Reading the interface between a nanobody and a DUF1659 protein

The starting design is a 118-residue nanobody whose CDR2 and CDR3 loops rest on a largely nonpolar face of a DUF1659 domain-containing protein from Bacillota. All structures and binding outcomes here come from prediction, not measurement.

Target sequence: MALSSTTIATDLVLVMDNGVGASGQVLTKARKYGAVKTTAVNNDIYAVAQIISGLQDQSLVAVQRKDTVEIENF

Starting nanobody: QVQLQESGGGLVQAGGSLRLSCAASAANTHFDVMGWYRQAPGKERAAAAAAFDFFPSQAADSVKGRFTISRDNAKNTVYLQMNSLKPEDTAVYYCAAFRLTGTFEDYWGQGTQVTVSS

Predicted structure:
């Protein structure tokens, strides 16, 4: 039994600063981008997030990478 | 040495189209991102669109559906197709190129004027 795993999809999620709520709490907004190359390295993903945040004119709070992995038995 | 040269700007009627081009003169240099920024009179420079080698192209919300960015890696050239132009699109458009080599490096063109008349 030889199990293997393959990343079949990668999504980028940008958590953006969305101002301050009525109680003074920091509000955030998530933006999800699909079709990221599954082989992309995290340094490049983070740099892309910074460029996209400039397009949105909003500050990044966090950058998240969501991978979907398929497990197969060969 | 990296030099970026924009072309294709000019005067156009509202509802019209323009195609901007930007060629990077840099032997043996690969850019991970090429994009377009614009600066309207009295405003700060803002990103309009970016094309990535490893990620789908993105455009600012204000131009989404109207502007399309593309690039020709063989010529180190990026294009901005601008359709359904509005007077509010009047700005100086700057080409930008970025290298993501663990250290962020940015390169900028001199800008090309786009004027949209009503």

Numbering runs sequentially along each chain, without an antibody scheme. The binder's Phe52, Phe54 and Phe55 in CDR2 converge on the target's helical Val48, while Phe98 and Phe104 in CDR3 lie against target Ile51. Each mutant is built from and compared with the reference, the best design so far.

1. Q: What does Phe55→Leu do in the binder's CDR2?

A: It is predicted to be helpful and becomes the reference. Phenylalanine packs against target Leu12, Tyr33, Val36, Val48 and Ile52, whereas leucine only grazes this area. The smaller side chain may let the loop settle differently: binder Gln58 now meets target Leu55, and binder Asp61 hydrogen-bonds to the backbone of target Asp57, despite their like charges.

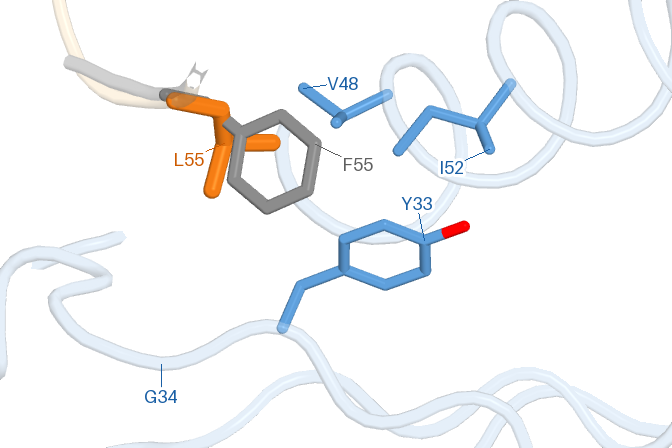
Phe55→Leu near target Tyr33, Val48 and Ile52, with the old binder laid onto the new pose (old side chain gray, new orange, target blue). Only one of the repeated predictions is pictured each time, with dashes for its possible hydrogen bonds; only those that persist from model to model count as bonds in the text.

2. Q: How does Phe52→Arg, also in CDR2, fare?

A: The replacement is predicted to be very harmful. The ring had rested on target Ile51 and Ile52, and the mutant has no reliable pose. Burying a charge against these nonpolar residues is probably costly.

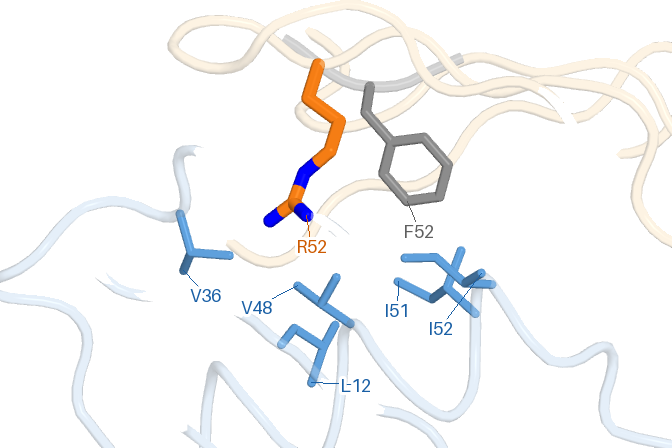
Phe52→Arg near target Val48, Ile51 and Ile52.

3. Q: What follows from Phe54→Ile + Phe98→Tyr, in CDR2 and CDR3?

A: The pair is predicted to be very helpful, and both enter the reference. Where Phe54 packed only on target Val48, isoleucine also reaches Ala40 and Ile45, and its backbone hydrogen-bonds to that of target Lys37. Tyr98 keeps the old contact with target Ile51. A closer fit at binder position 54 is plausible, but neither replacement is tested alone.

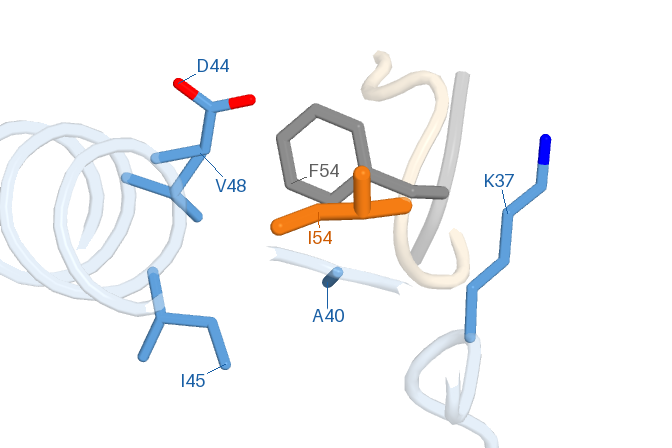
Phe54→Ile among target Lys37, Ala40, Ile45 and Val48, with the old binder laid onto the new pose.

4. Q: What about Leu55→Tyr + Ala59→Ile in CDR2?

A: This mutant is predicted to be very harmful. Binder Leu55 had nestled against target Tyr33, Val36 and Ile52, and the backbone of Ala59 had bonded to target Gln56. No dependable pose remains. Either larger side chain might crowd the interface.

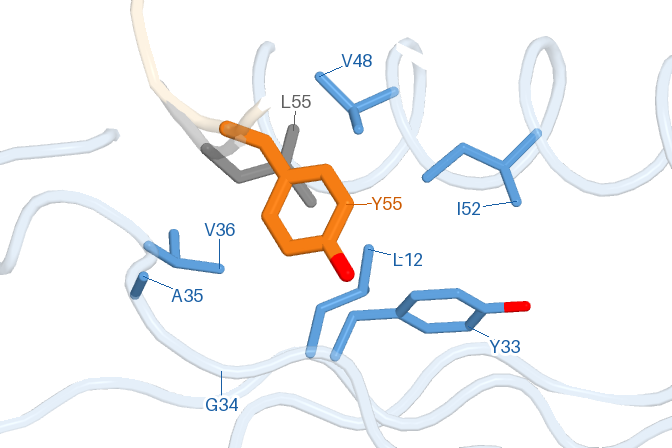
Leu55→Tyr near target Tyr33, Val36 and Ile52.

5. Q: How does Ala50→Gln + Tyr98→Asp + Phe104→Tyr, spanning CDR2 and CDR3, compare?

A: Together they are predicted to be very harmful. Gln50 presses on target Leu55, which alanine only brushed, while Tyr104 gives up target Ala47 and grazes Ile51. Asp98 puts a charge against that same isoleucine, and binder Asp61 loses its salt bridge to target Arg31. Polar groups on a nonpolar surface may be the problem, though the blame cannot be divided.

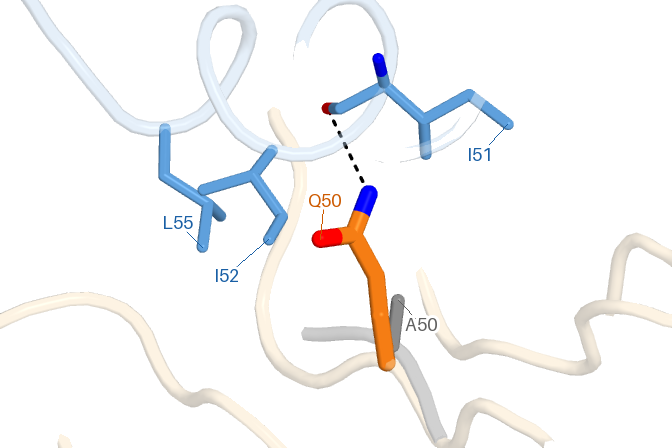
Ala50→Gln near target Ile51, Ile52 and Leu55.

6. Q: What is the effect of Phe104→Leu in CDR3?

A: It is predicted to be harmless but brings no gain, so the reference stays. The side chain trades target Ala47 for Ile51, and binder Leu100 also leaves Ala47. An aromatic ring seems unnecessary here.

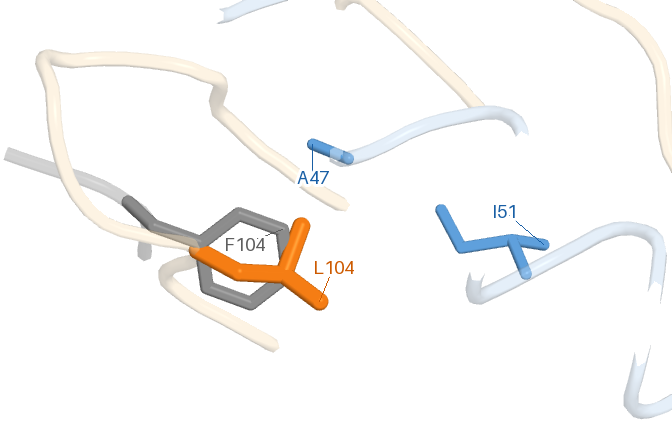
Phe104→Leu beside target Ala47 and Ile51.

7. Q: What comes of Leu55→Met in CDR2 + Leu100→Phe + Gly102→Pro in CDR3?

A: The set is predicted to be helpful, and all three are carried forward. Flexible Met55 keeps leucine's partners and adds target Val48. Phe100 extends its position's reach from target Asp44 and Ala47 to Val48 and Ile51. Binder position 102 makes no lasting contact with either side chain. Fuller nonpolar coverage may explain the gain, even though binder Asp32 now sits near the like-charged target Asp44.

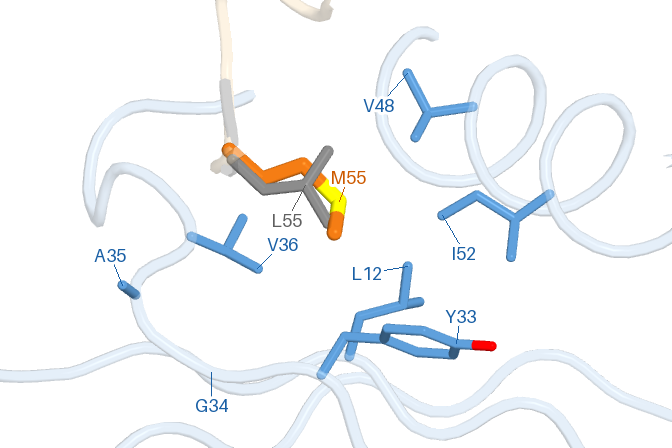
Leu55→Met among target Tyr33, Val36, Val48 and Ile52.

8. Q: How does Asp53→Gly in CDR2 + Phe100→Val in CDR3 turn out?

A: The prediction is that it is very harmful. Gly53 retains the backbone hydrogen bond to target Lys37, but the short Val100 meets only target Asn43 and Ala47, losing Asp44, Val48 and Ile51. Reduced packing is a likely cause, and glycine may also loosen CDR2.

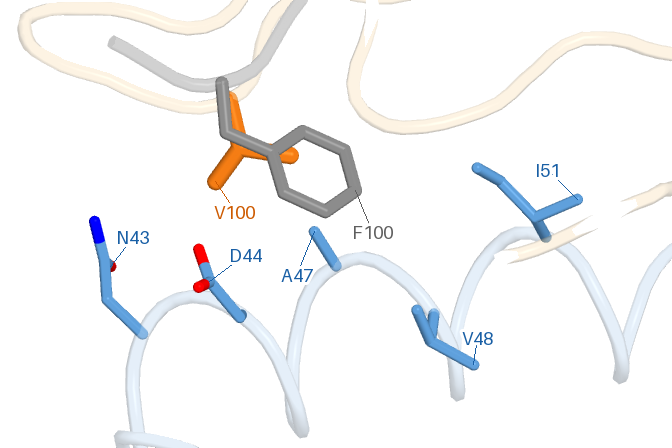
Phe100→Val near target Asn43, Ala47, Val48 and Ile51.

9. Q: What does Phe52→His + Ile54→Ala + Tyr98→Val do across the two loops?

A: It is predicted to be very harmful. The original side chains together covered target Ala40, Ile45, Val48, Ile51 and Ile52, and the mutant cannot be placed with confidence. Each replacement is smaller or more polar, so too little hydrophobic surface may remain.

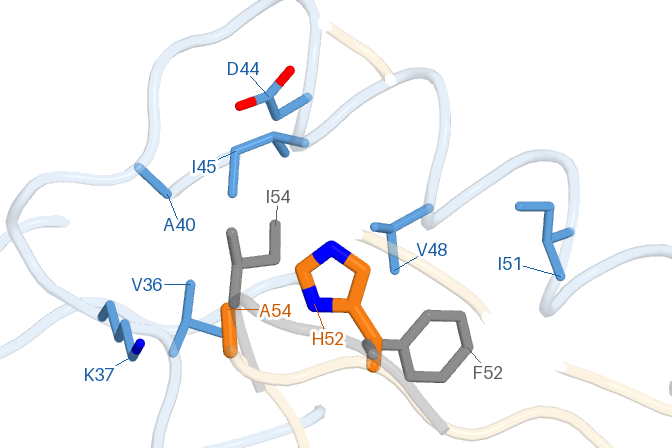
Ile54→Ala and Phe52→His near target Ala40, Ile45, Val48 and Ile51.

10. Q: And Phe52→Asp + Ala59→Tyr in CDR2?

A: This pair is predicted to be harmful. Asp52 keeps target Val48 but loses Ile51 and Ile52, and binder Met55 slips off Val48. Tyr59 preserves the backbone bond to target Gln56. Trading a ring for a short, charged side chain is the likelier cause.

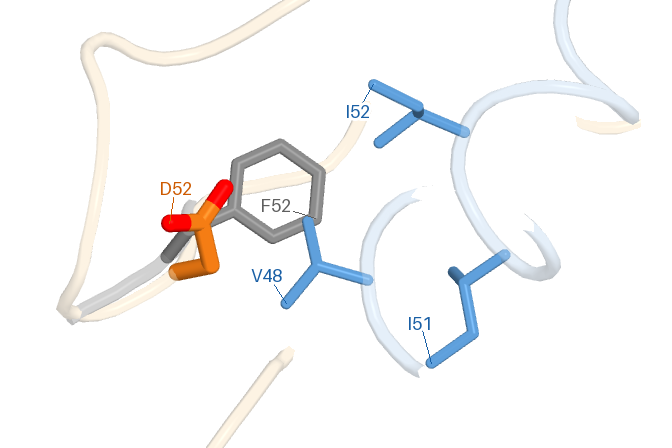
Phe52→Asp near target Val48, Ile51 and Ile52.

11. Q: What happens with Ile54→Glu in CDR2?

A: On its own it is predicted to be very harmful. The backbone bond to target Lys37 survives, but packing against Ile45 and Val48 disappears, and the new carboxylate lies close to target Asp44. Repulsion probably compounds the lost packing.

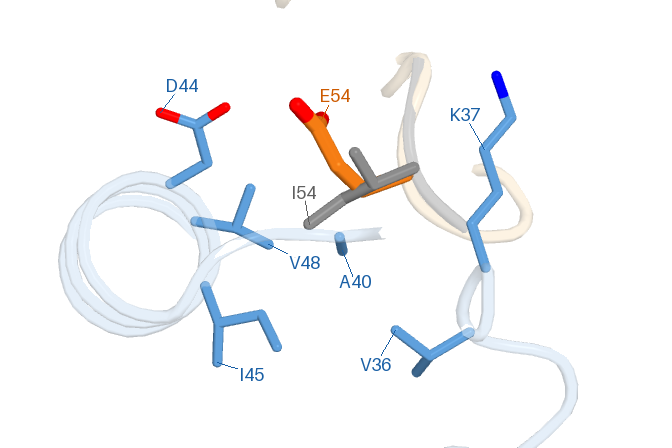
Ile54→Glu near target Lys37, Asp44, Ile45 and Val48.

12. Q: How does Phe100→Tyr in CDR3 compare?

A: The added hydroxyl is predicted to be harmful. The ring still meets target Asp44 and Ala47 but no longer reaches Val48 or Ile51. Accommodating a polar tip may pull it away from that nonpolar pair.

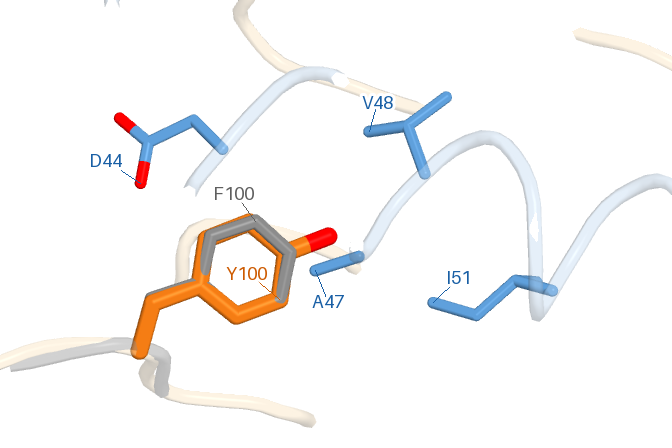
Phe100→Tyr beside target Asp44, Ala47, Val48 and Ile51.

13. Q: What does Ile54→Leu do in CDR2?

A: It is predicted to be harmless, about level with the reference, which keeps isoleucine. Leucine misses target Ile45 but holds Ala40, Asp44, Val48 and the backbone bond to Lys37. The site appears to accept either aliphatic shape.

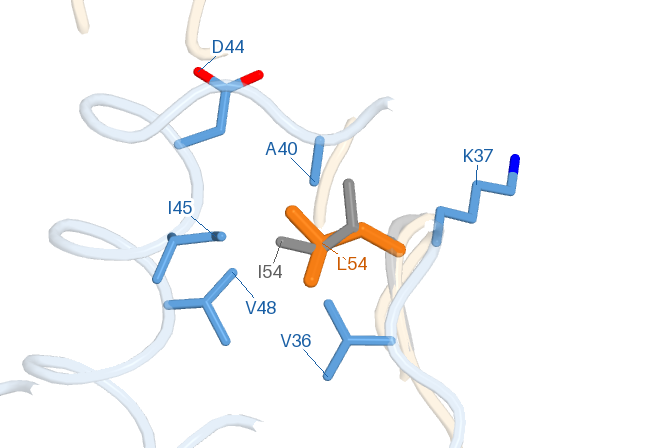
Ile54→Leu among target Lys37, Ala40, Ile45 and Val48.

14. Q: What about Val33→Thr in CDR1 + Asp53→Phe + Ile54→Leu in CDR2?

A: The combination is predicted to be very harmful. Thr33 still touches target Ile51, now with a more polar side chain. Phe53 loses the hydrogen bond to target Lys37, and Leu54 loses Ala40 and Ile45. Since Leu54 alone is tolerated, suspicion falls on the other two replacements or their interplay with it.

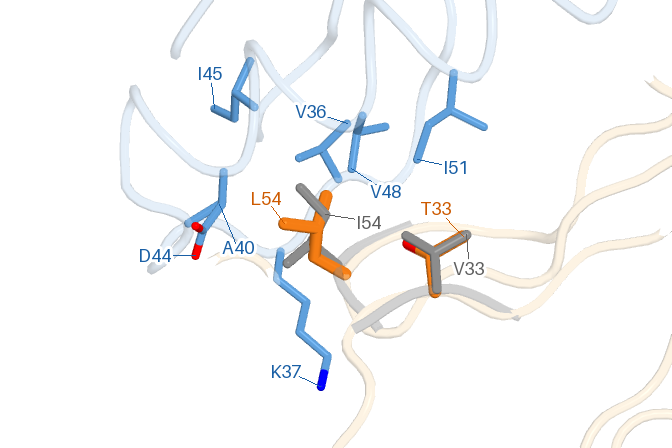
Ile54→Leu and Val33→Thr near target Lys37, Val48 and Ile51.

15. Q: What results from Met55→Ile in CDR2 + Phe100→Tyr in CDR3?

A: Together they are predicted to be very harmful. Tyr100 again loses target Val48 and Ile51, and Ile55 no longer reaches target Tyr33. The drop exceeds that for Tyr100 alone, suggesting that the shorter, branched isoleucine adds a cost.

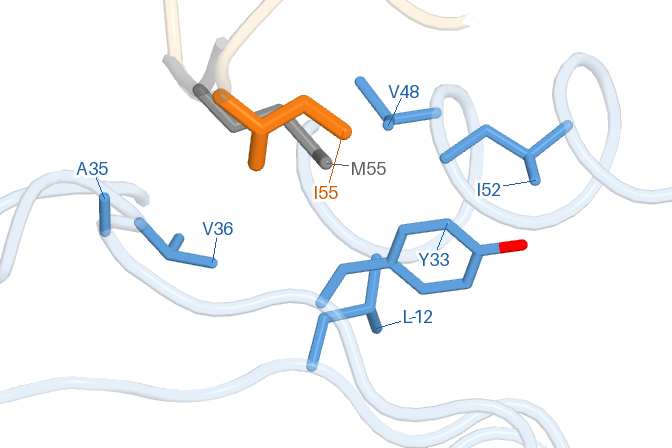
Met55→Ile near target Tyr33, Val36, Val48 and Ile52.

16. Q: How does Gln58→Tyr in CDR2 + Tyr98→Leu + Phe100→Ala in CDR3 fare?

A: This mutant is predicted to be very harmful. Gln58 had lain against target Tyr33 and Ile52, and both CDR3 rings against Ile51. The new pose is too uncertain to interpret, though removing those rings plausibly leaves the target helix exposed.

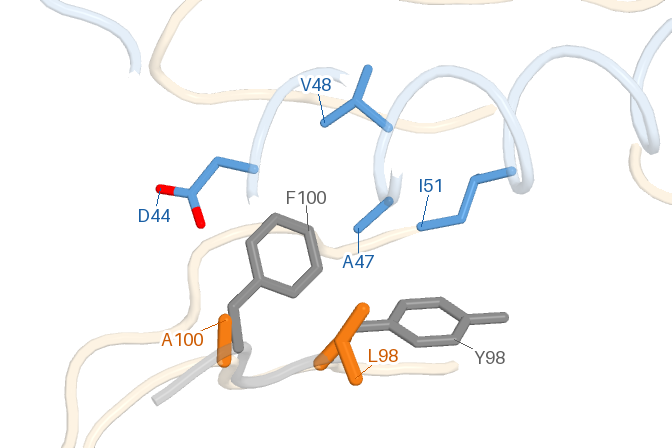
Phe100→Ala and Tyr98→Leu near target Ala47, Val48 and Ile51, with the mutant laid onto the earlier design's pose.

17. Q: What is the effect of Met55→Ile + Pro56→Trp in CDR2?

A: They are predicted to be very harmful. Ile55 again misses target Tyr33, and the bulky Trp56 only skims target Gly34 and Ala35, where proline sat against Ala35. Losing proline's rigidity may also unsettle the loop.

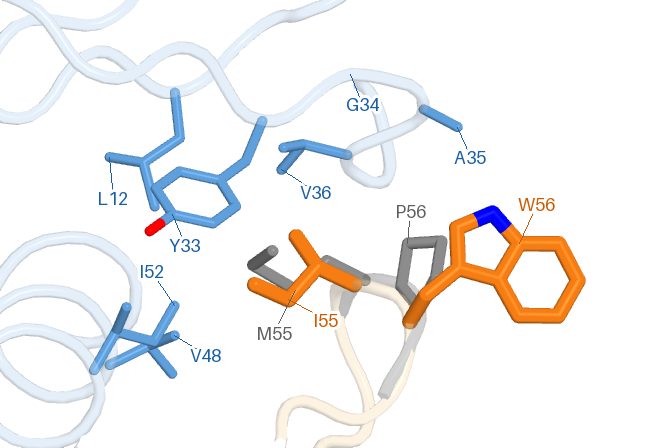
Met55→Ile and Pro56→Trp near target Tyr33, Gly34, Ala35 and Val36.

The best design overall is mutant 7, which carries Phe54→Ile + Phe55→Met + Phe98→Tyr + Leu100→Phe + Gly102→Pro. It is predicted to bind far better than the start, with a confidently modelled interface.

Final nanobody: QVQLQESGGGLVQAGGSLRLSCAASAANTHFDVMGWYRQAPGKERAAAAAAFDIMPSQAADSVKGRFTISRDNAKNTVYLQMNSLKPEDTAVYYCAAYRFTPTFEDYWGQGTQVTVSS

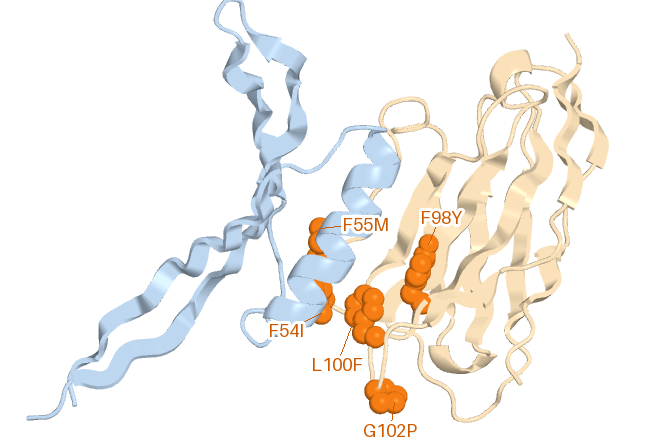
The final complex, with the target pale blue, the binder pale orange and side chains that differ from the start as orange spheres.

Against this target, the predictions favor close nonpolar packing around its Val48, Ile51 and Ile52. On the binder, that means phenylalanine at 52 and 100, and isoleucine or leucine at 54. Methionine at 55, reaching target Tyr33 and Val36, and tyrosine at 98 belong to the best design, though neither is tested alone. Position 104 tolerates leucine. Around this core, the best model has hydrogen bonds from binder Asp53 and Ile54 to target Lys37, and a salt bridge from binder Asp61 to target Arg31.

The predictions disfavor charge at binder positions 52 and 54, and a hydroxyl on the ring at 100. With less certainty, because the replacements come in groups, they also argue against small side chains at 100 and isoleucine or bulky rings at 55.